Side-chain choices in a minibinder against a MarR family regulator

A binder for this site on a MarR family transcriptional regulator from Acinetobacter has to deal with oily and charged groups at close quarters. Phenylalanine, leucine, valine and tyrosine side chains lie among acidic residues, lysines and exposed backbone, and any polar group that the binder covers gives up some of its contact with water.

Target sequence: MQKINIDRHATAQINMLANKLMLKSSTAYTQKFGIGMTEWRIISVLSSASDCSVQKISDILGLDKAAVSRTVKKLEEKKYIEVNGHSEDKRTYVINLTSTGQELYDVASDFALEREKQLLEELEESEKDQLFNLLKKLRNKVDQM

Starting minibinder, 70 residues: QETPAERAARRARRFVRLIAHLIEVLAERNGEPDPELEAELRAAIKAFEETGSSSELRRLFQVAQRRVSQ

Predicted structure:
């Protein structure tokens, strides 16, 4: 009676898809570039945004701050990012890609774009448009909940 | 505007810079240079110059990344 029909449960379907994508992508990025998926996701955020904090990265990615902080430390040890004190708030640290971090992004982004093309290849163009519109609506709804 | 050969060379130069960076990180951590990795980088550059393929550079990059991650 009160069992969830998984096939018609959007939350379950989204979570299962995300978990499968995460597993496949983690294997692919490790094999191709020797980086973890969280490292790649943080590098990707930093490529499109400047002056990011651990909090901002956590909010964007929907990841726990402790996990983000640990990964930021690893990326800093490899000198792919730099962490500097915020000039106006000494308790806030700003994270930016180094020039080498940008190079890593550049070599991996071609691979990421090819994987995106592969993921979506079975969809018609109208279906792709609908997908992105629906995902945007759902993300906005989650932010309101 | 950029030819396929020019794109391949730009990508190869990026791998070279990334590998050189990781070699430096490892040397600093270990307190000494790694001349074997440096020789592997030179060999991988030569392989690109001879074949036009960056496969050896990508392989070496993966190796260096894993070592730094340990």
């Amino acid at each position: 009676m009160q069992k969830i029909n998984i096939d018609r449960h959007a939350t379950a379907q989204i979570n299962m898809l995300a978990n499968k994508l995460m597993l496949k992508s983690s294997t692919a990025y490790t094999q191709k570039f020797g980086i973890g998926m969280t490292e790649w996701r943080i590098i990707s955020v930093l490529s499109s945004a400047s002056d990011c904090s651990v909090q901002k990265i956590s909010d964007i990615l929907g990841l726990d701050k402790a996990a983000v902080s640990r990964t930021v430390k690893k990326l800093e040890e490899k000198k792919y990012i730099e962490v500097n004190g915020h000039s106006e708030d000494k308790r806030t640290y700003v994270i930016n890609l180094t020039s080498t971090g940008q190079e890593l992004y550049d070599v991996a982004s071609d691979f990421a774009l090819e994987r995106e093309k592969q993921l979506l290849e079975e969809l018609e163009e109208s279906e792709k448009d609908q997908l992105f519109n629906l995902l945007k609506k759902l993300r906005n709804k989650v932010d309101q909940m | 505007q950029e030819t396929p050969a020019e794109r391949a060379a730009r990508r190869a130069r990026r791998f070279v810079r990334l590998i050189a960076h990781l070699i430096e990180v490892l040397a600093e951590r270990n307190g000494e240079p790694d001349p074997e990795l440096e020789a592997e980088l030179r060999a991988a550059i030569k392989a690109f110059e001879e074949t036009g393929s960056s496969s050896e550079l990508r392989r070496l990059f993966q190796v260096a990344q894993r070592r730094v991650s340990q």

All structures and outcomes here are computed predictions, and none has been checked by experiment.

The starting binder presents helices 1 and 3 to the target. On helix 1, R11, R14 and R17 meet the acidic residues, F15 and L18 rest against target V107, and H21 and E28 reach target K79. On helix 3, F61 touches target F33 and L104, while its neighbors run along target residues 31 to 34 and 78 to 80. Each candidate makes one replacement in the template, meaning the best design so far, and is compared with it.

The first candidate changes R to E at position 58. The complex between the target and this variant is predicted to hold together more tightly than the starting one. The arginine on helix 3 puts a positive charge beside target K32, whereas glutamate forms a salt bridge with that lysine. Turning repulsion into attraction probably explains the gain, and E58 enters the template.

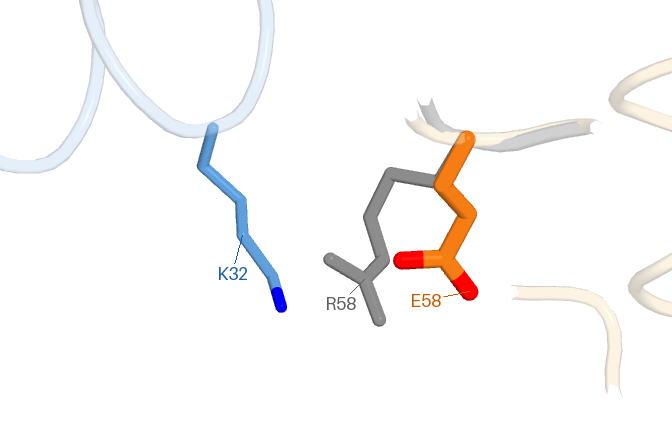
R to E at position 58 beside target K32, with the old side chain gray, the new one orange and the target blue. Dashes in these pictures mark polar contacts in a single prediction; some don't hold up in repeat predictions, and the text doesn't count them.

Once Q to I at position 62 is introduced, the modelled interaction strengthens. Glutamine, on helix 3, hydrogen bonds to the backbone of target Q31 and K32. Isoleucine gives up those bonds but lies against both K32 and F33, which suggests that nonpolar contact is worth more here. The template now carries E58 and I62.

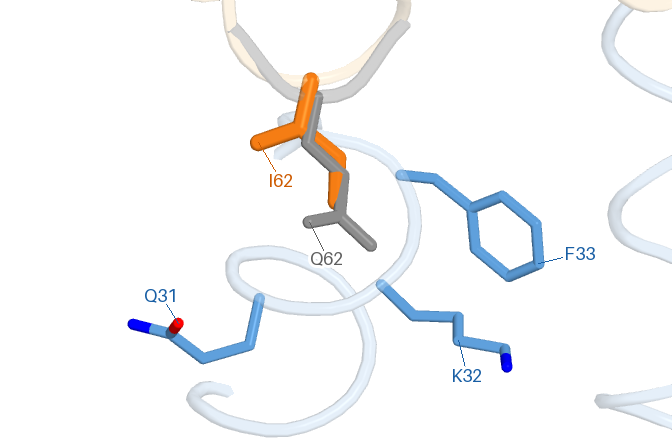
Q to I at position 62, with target Q31, K32 and F33.

The computed verdict on L to F at position 18 is greatly reduced binding. Leucine on helix 1 fits against target E103, L104 and V107. With phenylalanine, the binder cannot be placed reliably on the target, so there are no new contacts to interpret. The rigid ring may be too large for the space, and L18 stays.

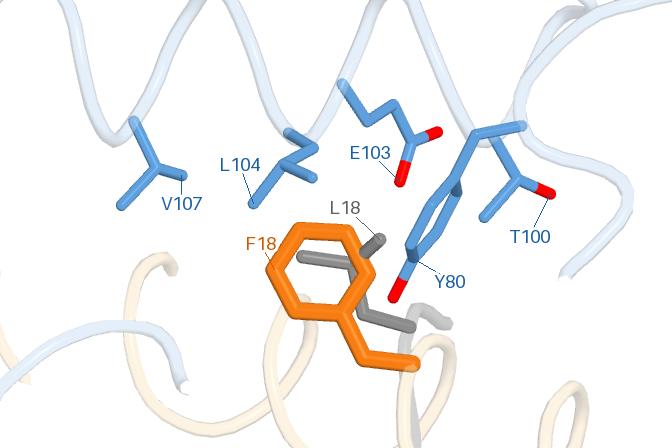
L to F at position 18, with target Y80, T100, E103, L104 and V107.

For S to E at position 69, predicted affinity stays about the same. Serine, at the end of helix 3, hydrogen bonds to target K78. Glutamate makes a salt bridge with that lysine but also approaches the negative target E39, and binder Q65 loses contact with target G34. These effects plausibly cancel, and the template is unchanged.

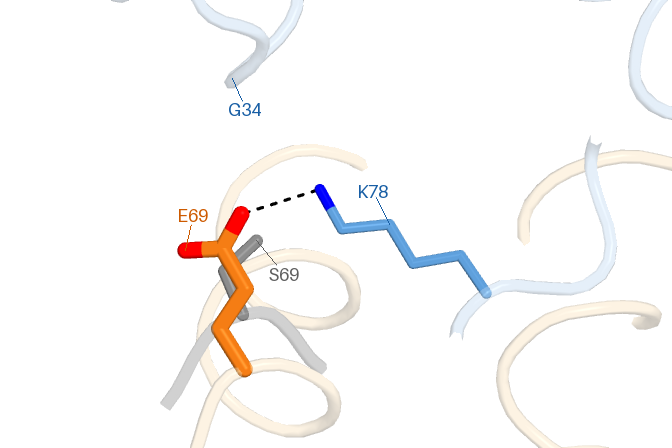
S to E at position 69, with target G34 and K78.

Changing E to L at position 28 is predicted to be unfavorable for binding. The glutamate on helix 1 pairs with target K79, while leucine finds no lasting partner. Removing a negative charge near the lysine, with no packing in return, is the likely cost. The template keeps E28.

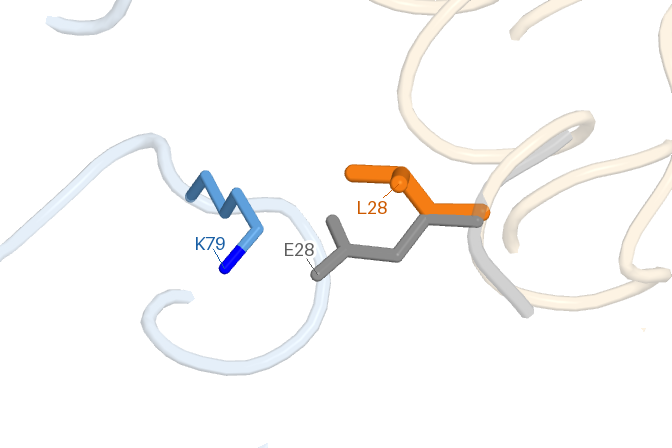
E to L at position 28, with target K79.

After I to E at position 62, the binder is expected to bind far more loosely. Glutamate still touches target K32 but no longer covers F33. Across the interface, binder R11 trades a backbone hydrogen bond for a salt bridge, and binder H21 loses its bond to target T100. A charged group seems a poor substitute for hydrocarbon beside the aromatic ring, and I62 is retained.

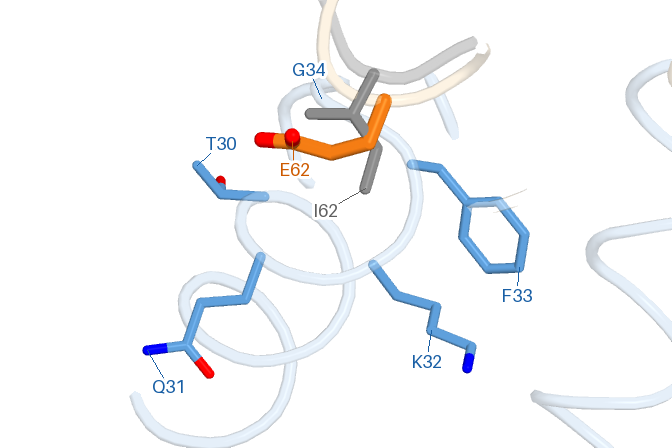
I to E at position 62, with target T30 through G34.

With L to K at position 18, the complex is predicted to be much less tightly bound than the template's. Leucine's fit against target L104 and V107 gives way to a model with no dependable binding arrangement. Although target E103 is close, burying a charge among these oily residues is probably too costly. The replacement is dropped.

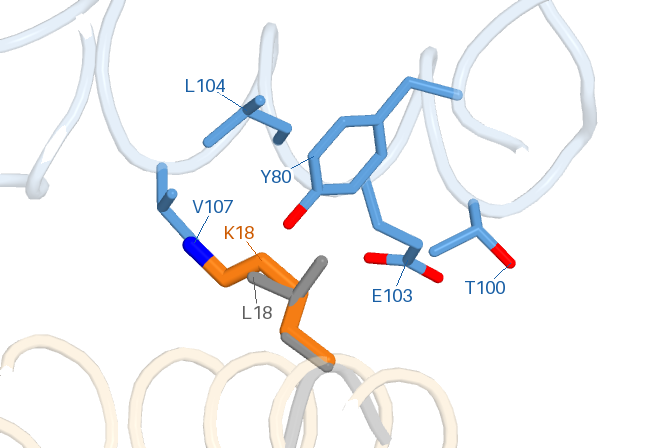
L to K at position 18, overlaid on the template's pose, with target Y80, T100, E103, L104 and V107.

Once F to Y at position 61 is introduced, the predicted interaction weakens. Phenylalanine spans target F33 and L104. Tyrosine loses L104 and hydrogen bonds to the F33 backbone, while binder Q65 gives up its own bond to that backbone and gains one to target K78. The added hydroxyl appears to displace an existing partner at the expense of packing, so F61 stays.

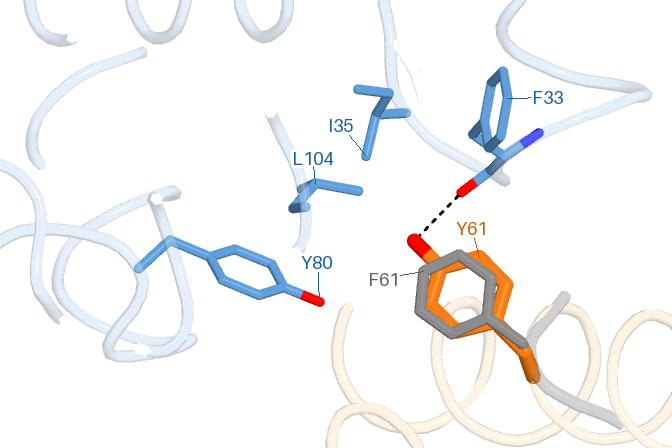
F to Y at position 61, with target F33, I35, Y80 and L104.

The modelled verdict on E to D at position 28 is essentially unchanged binding. The shorter aspartate loses the salt bridge to target K79 and makes no persistent contact. Since leucine also loses the bridge and fares worse, a nearby negative charge may matter more than a fixed pairing. The template keeps glutamate.

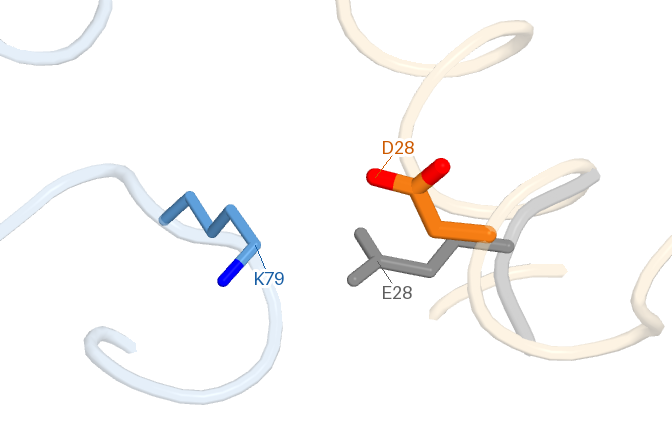
E to D at position 28, with target K79.

For R to F at position 29, predicted affinity goes down. Both side chains, on helix 1, only graze target E77, so the contacts do not explain the difference. Arginine remains in the template.

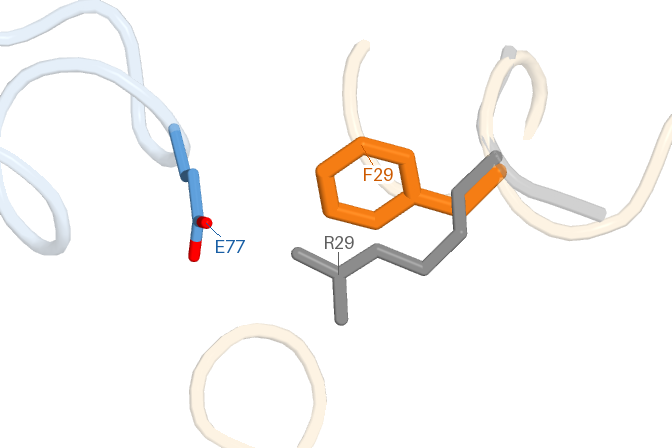
R to F at position 29, with target E77.

Changing Q to Y at position 65 is computed to be highly unfavorable for binding. Glutamine on helix 3 hydrogen bonds to the target's F33 backbone and to Y80. Tyrosine touches a broader surface, including target I35 and K78, and bonds to E39, but the original bonds disappear, as does the one from binder H21 to target T100. Broader contact apparently cannot replace well-placed polar groups, and Q65 is kept.

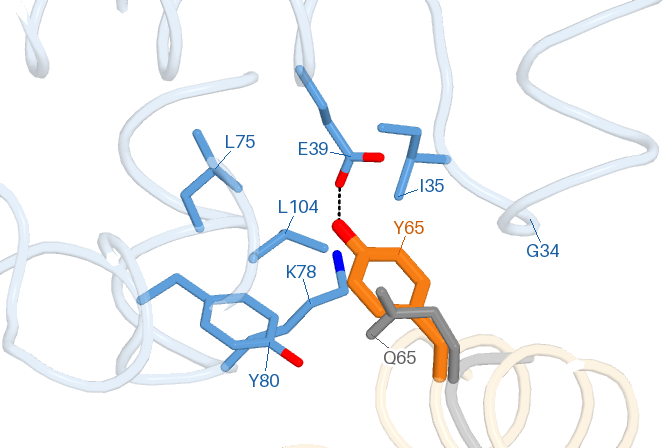
Q to Y at position 65, with target G34, I35, E39, K78 and Y80 among the residues shown.

After R to Y at position 14, the binder is predicted to bind more loosely. Arginine forms salt bridges with target E103 and D106. Tyrosine lies against the same residues without a charge to offer, and nearby packing shifts, with binder L18 leaving target V107. The lost charge pairing is the simplest explanation, and R14 stays.

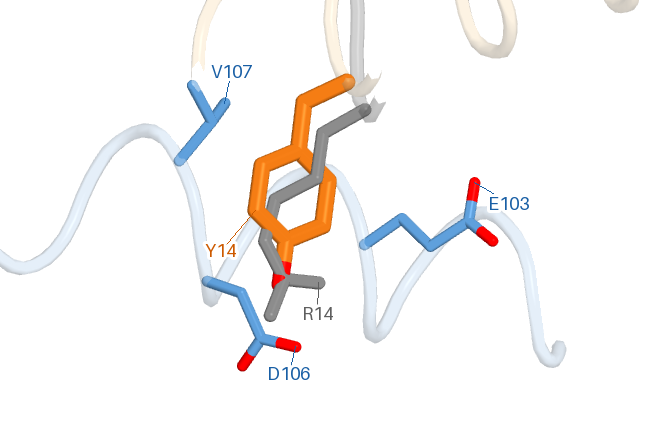
R to Y at position 14, with target E103, D106 and V107.

The complex carrying F to I at position 61 is expected to be less tightly bound than the template's. Isoleucine keeps target F33 but loses L104. The helix 1 arginines also rearrange, with binder R14 leaving target E103 and D106 for D110. The shorter side chain may let the binder settle differently, and it is not adopted.

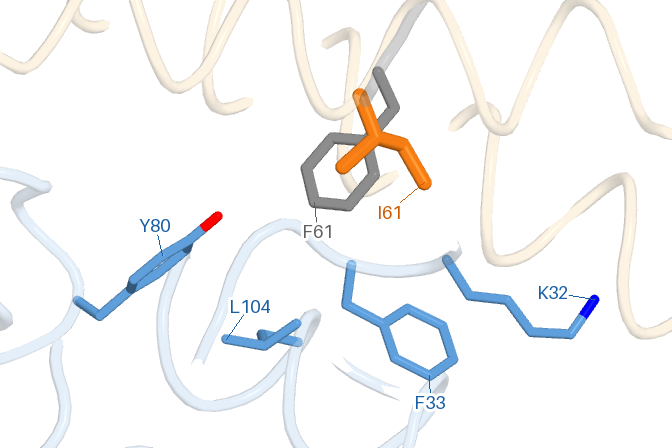
F to I at position 61, with target K32, F33, Y80 and L104.

Once F to M at position 61 is introduced, the computed interaction weakens sharply. Where phenylalanine rests on target F33 and L104, methionine merely brushes them and Y80. Taken with tyrosine and isoleucine, this suggests a preference for a broad, flat, wholly nonpolar ring. F61 remains.

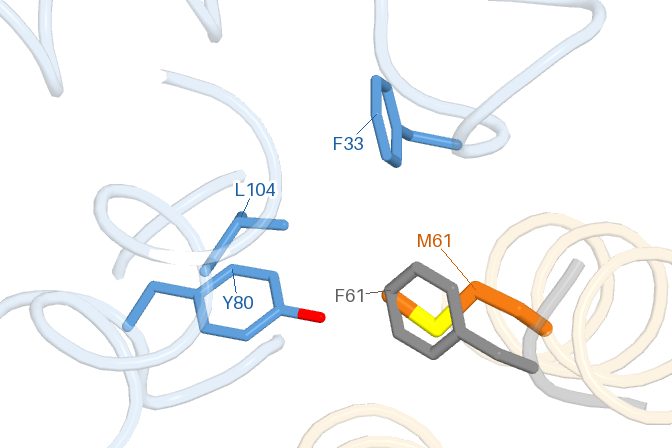
F to M at position 61, with target F33, Y80 and L104.

The predicted verdict on S to N at position 69 is improved binding. Asparagine preserves serine's hydrogen bond to target K78 and adds one to the backbone of G34, although binder R11 loses its bond to the target V107 backbone. The neutral amide seems to supply extra reach without the repulsion that glutamate meets. N69 joins E58 and I62 in the template.

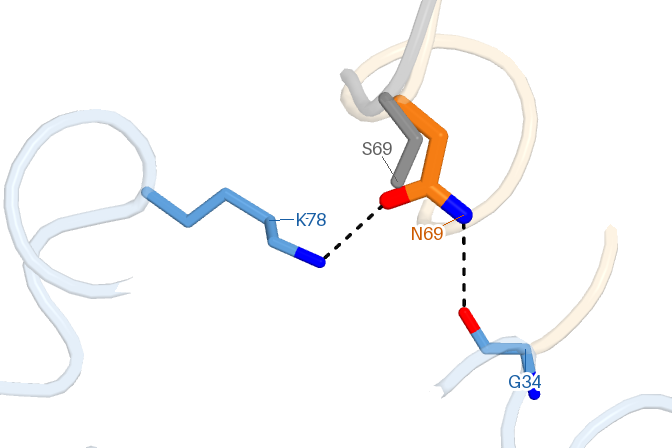
S to N at position 69, with target G34 and K78.

For V to S at position 68, predicted affinity stays roughly level. Near the end of helix 3, either side chain leans on target K78, and in the serine variant binder V25 touches that lysine too. The contact does not appear to depend on valine's oily branches, but with no clear gain the template keeps V68.

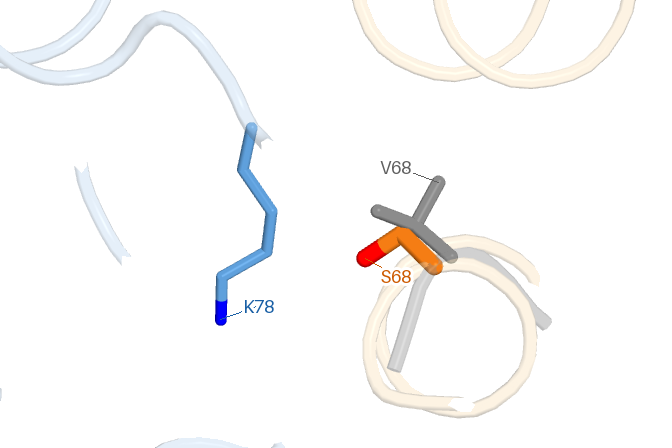
V to S at position 68, with target K78.

Changing L to F at position 22 is predicted to be strongly unfavorable for binding. Leucine on helix 1 scarcely reaches target Y80, and phenylalanine makes fuller contact. However, binder H21 loses its hold on target K78 and K79, and binder L18 shifts from target V107 to T100. The larger ring may push the helix out of position, so L22 stays.

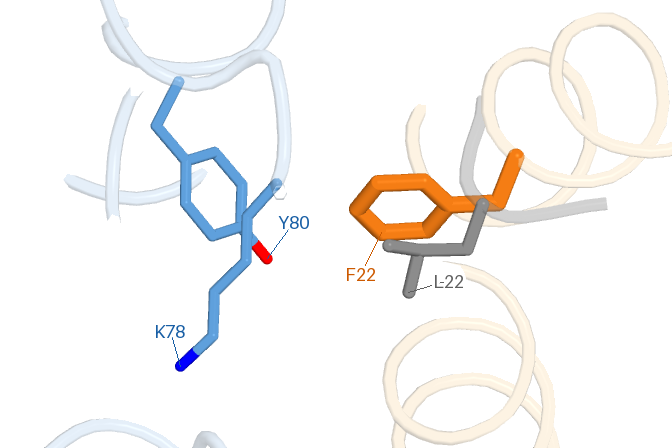
L to F at position 22, with target K78 and Y80.

After Q to V at position 65, the binder is expected to bind much more loosely. Valine still touches target G34 but cannot make glutamine's hydrogen bonds to F33 and Y80. Other contacts lapse too, including the salt bridge from binder E58 to target K32. As with tyrosine, losing the amide's bonds seems to unsettle the wider interface. Q65 is retained.

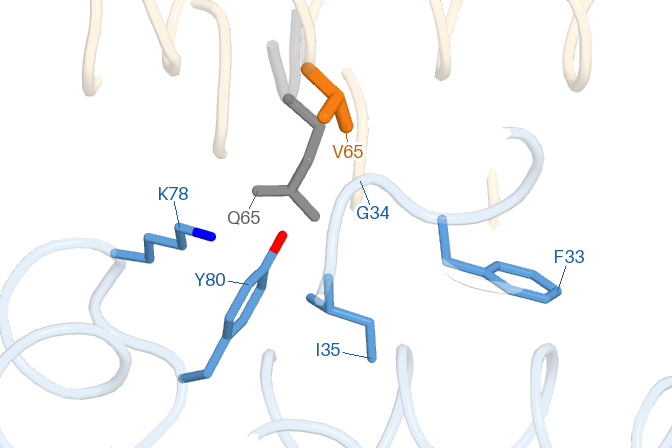
Q to V at position 65, with target F33, G34, I35, K78 and Y80.

With E to Y at position 28, the modelled complex is less tightly bound than the template's. In this template glutamate has only marginal contact with target K79, and tyrosine finds no stable partner. Direct contacts explain little, but the result fits a benefit from negative charge near the lysine. E28 stays.

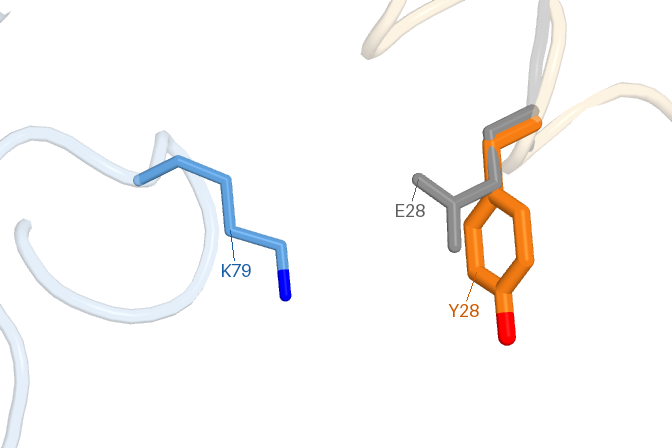
E to Y at position 28, with target K79.

The best design combines R to E at position 58, Q to I at position 62 and S to N at position 69, all on helix 3. It is predicted to bind far better than the starting design, and its interface is modelled with confidence.

Final sequence: QETPAERAARRARRFVRLIAHLIEVLAERNGEPDPELEAELRAAIKAFEETGSSSELERLFIVAQRRVNQ

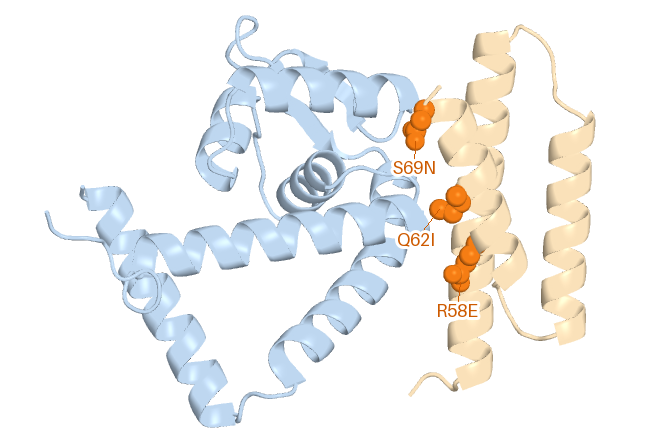
The whole final complex, with the target pale blue, the binder pale orange and the side chains that differ from the start as orange spheres.

Against this target, the predictions favor a closely fitted nonpolar center: binder L18 against target L104 and V107, binder F61 across target F33 and L104, and binder I62 beside target F33. Shape appears to matter as much as oiliness, since the other hydrophobic residues tried at 18 and 61 fare worse. Next to this center they favor neutral amides, Q65 and N69, which hydrogen bond to the target backbone at F33 and G34 and to the side chains of Y80 and K78.

Around the rim, the predictions favor complementary charge: arginine at binder position 14 for target E103 and D106, glutamate at 58 for target K32, and either acidic residue at 28 near target K79. Position 68 accepts serine as well as valine, and arginine is preferred to phenylalanine at 29 for reasons that remain unclear. The changes to avoid are extra aromatic bulk at 18, 22 or 65, charge at 18 or 62, a positive residue facing target K32, and loss of the amide at 65.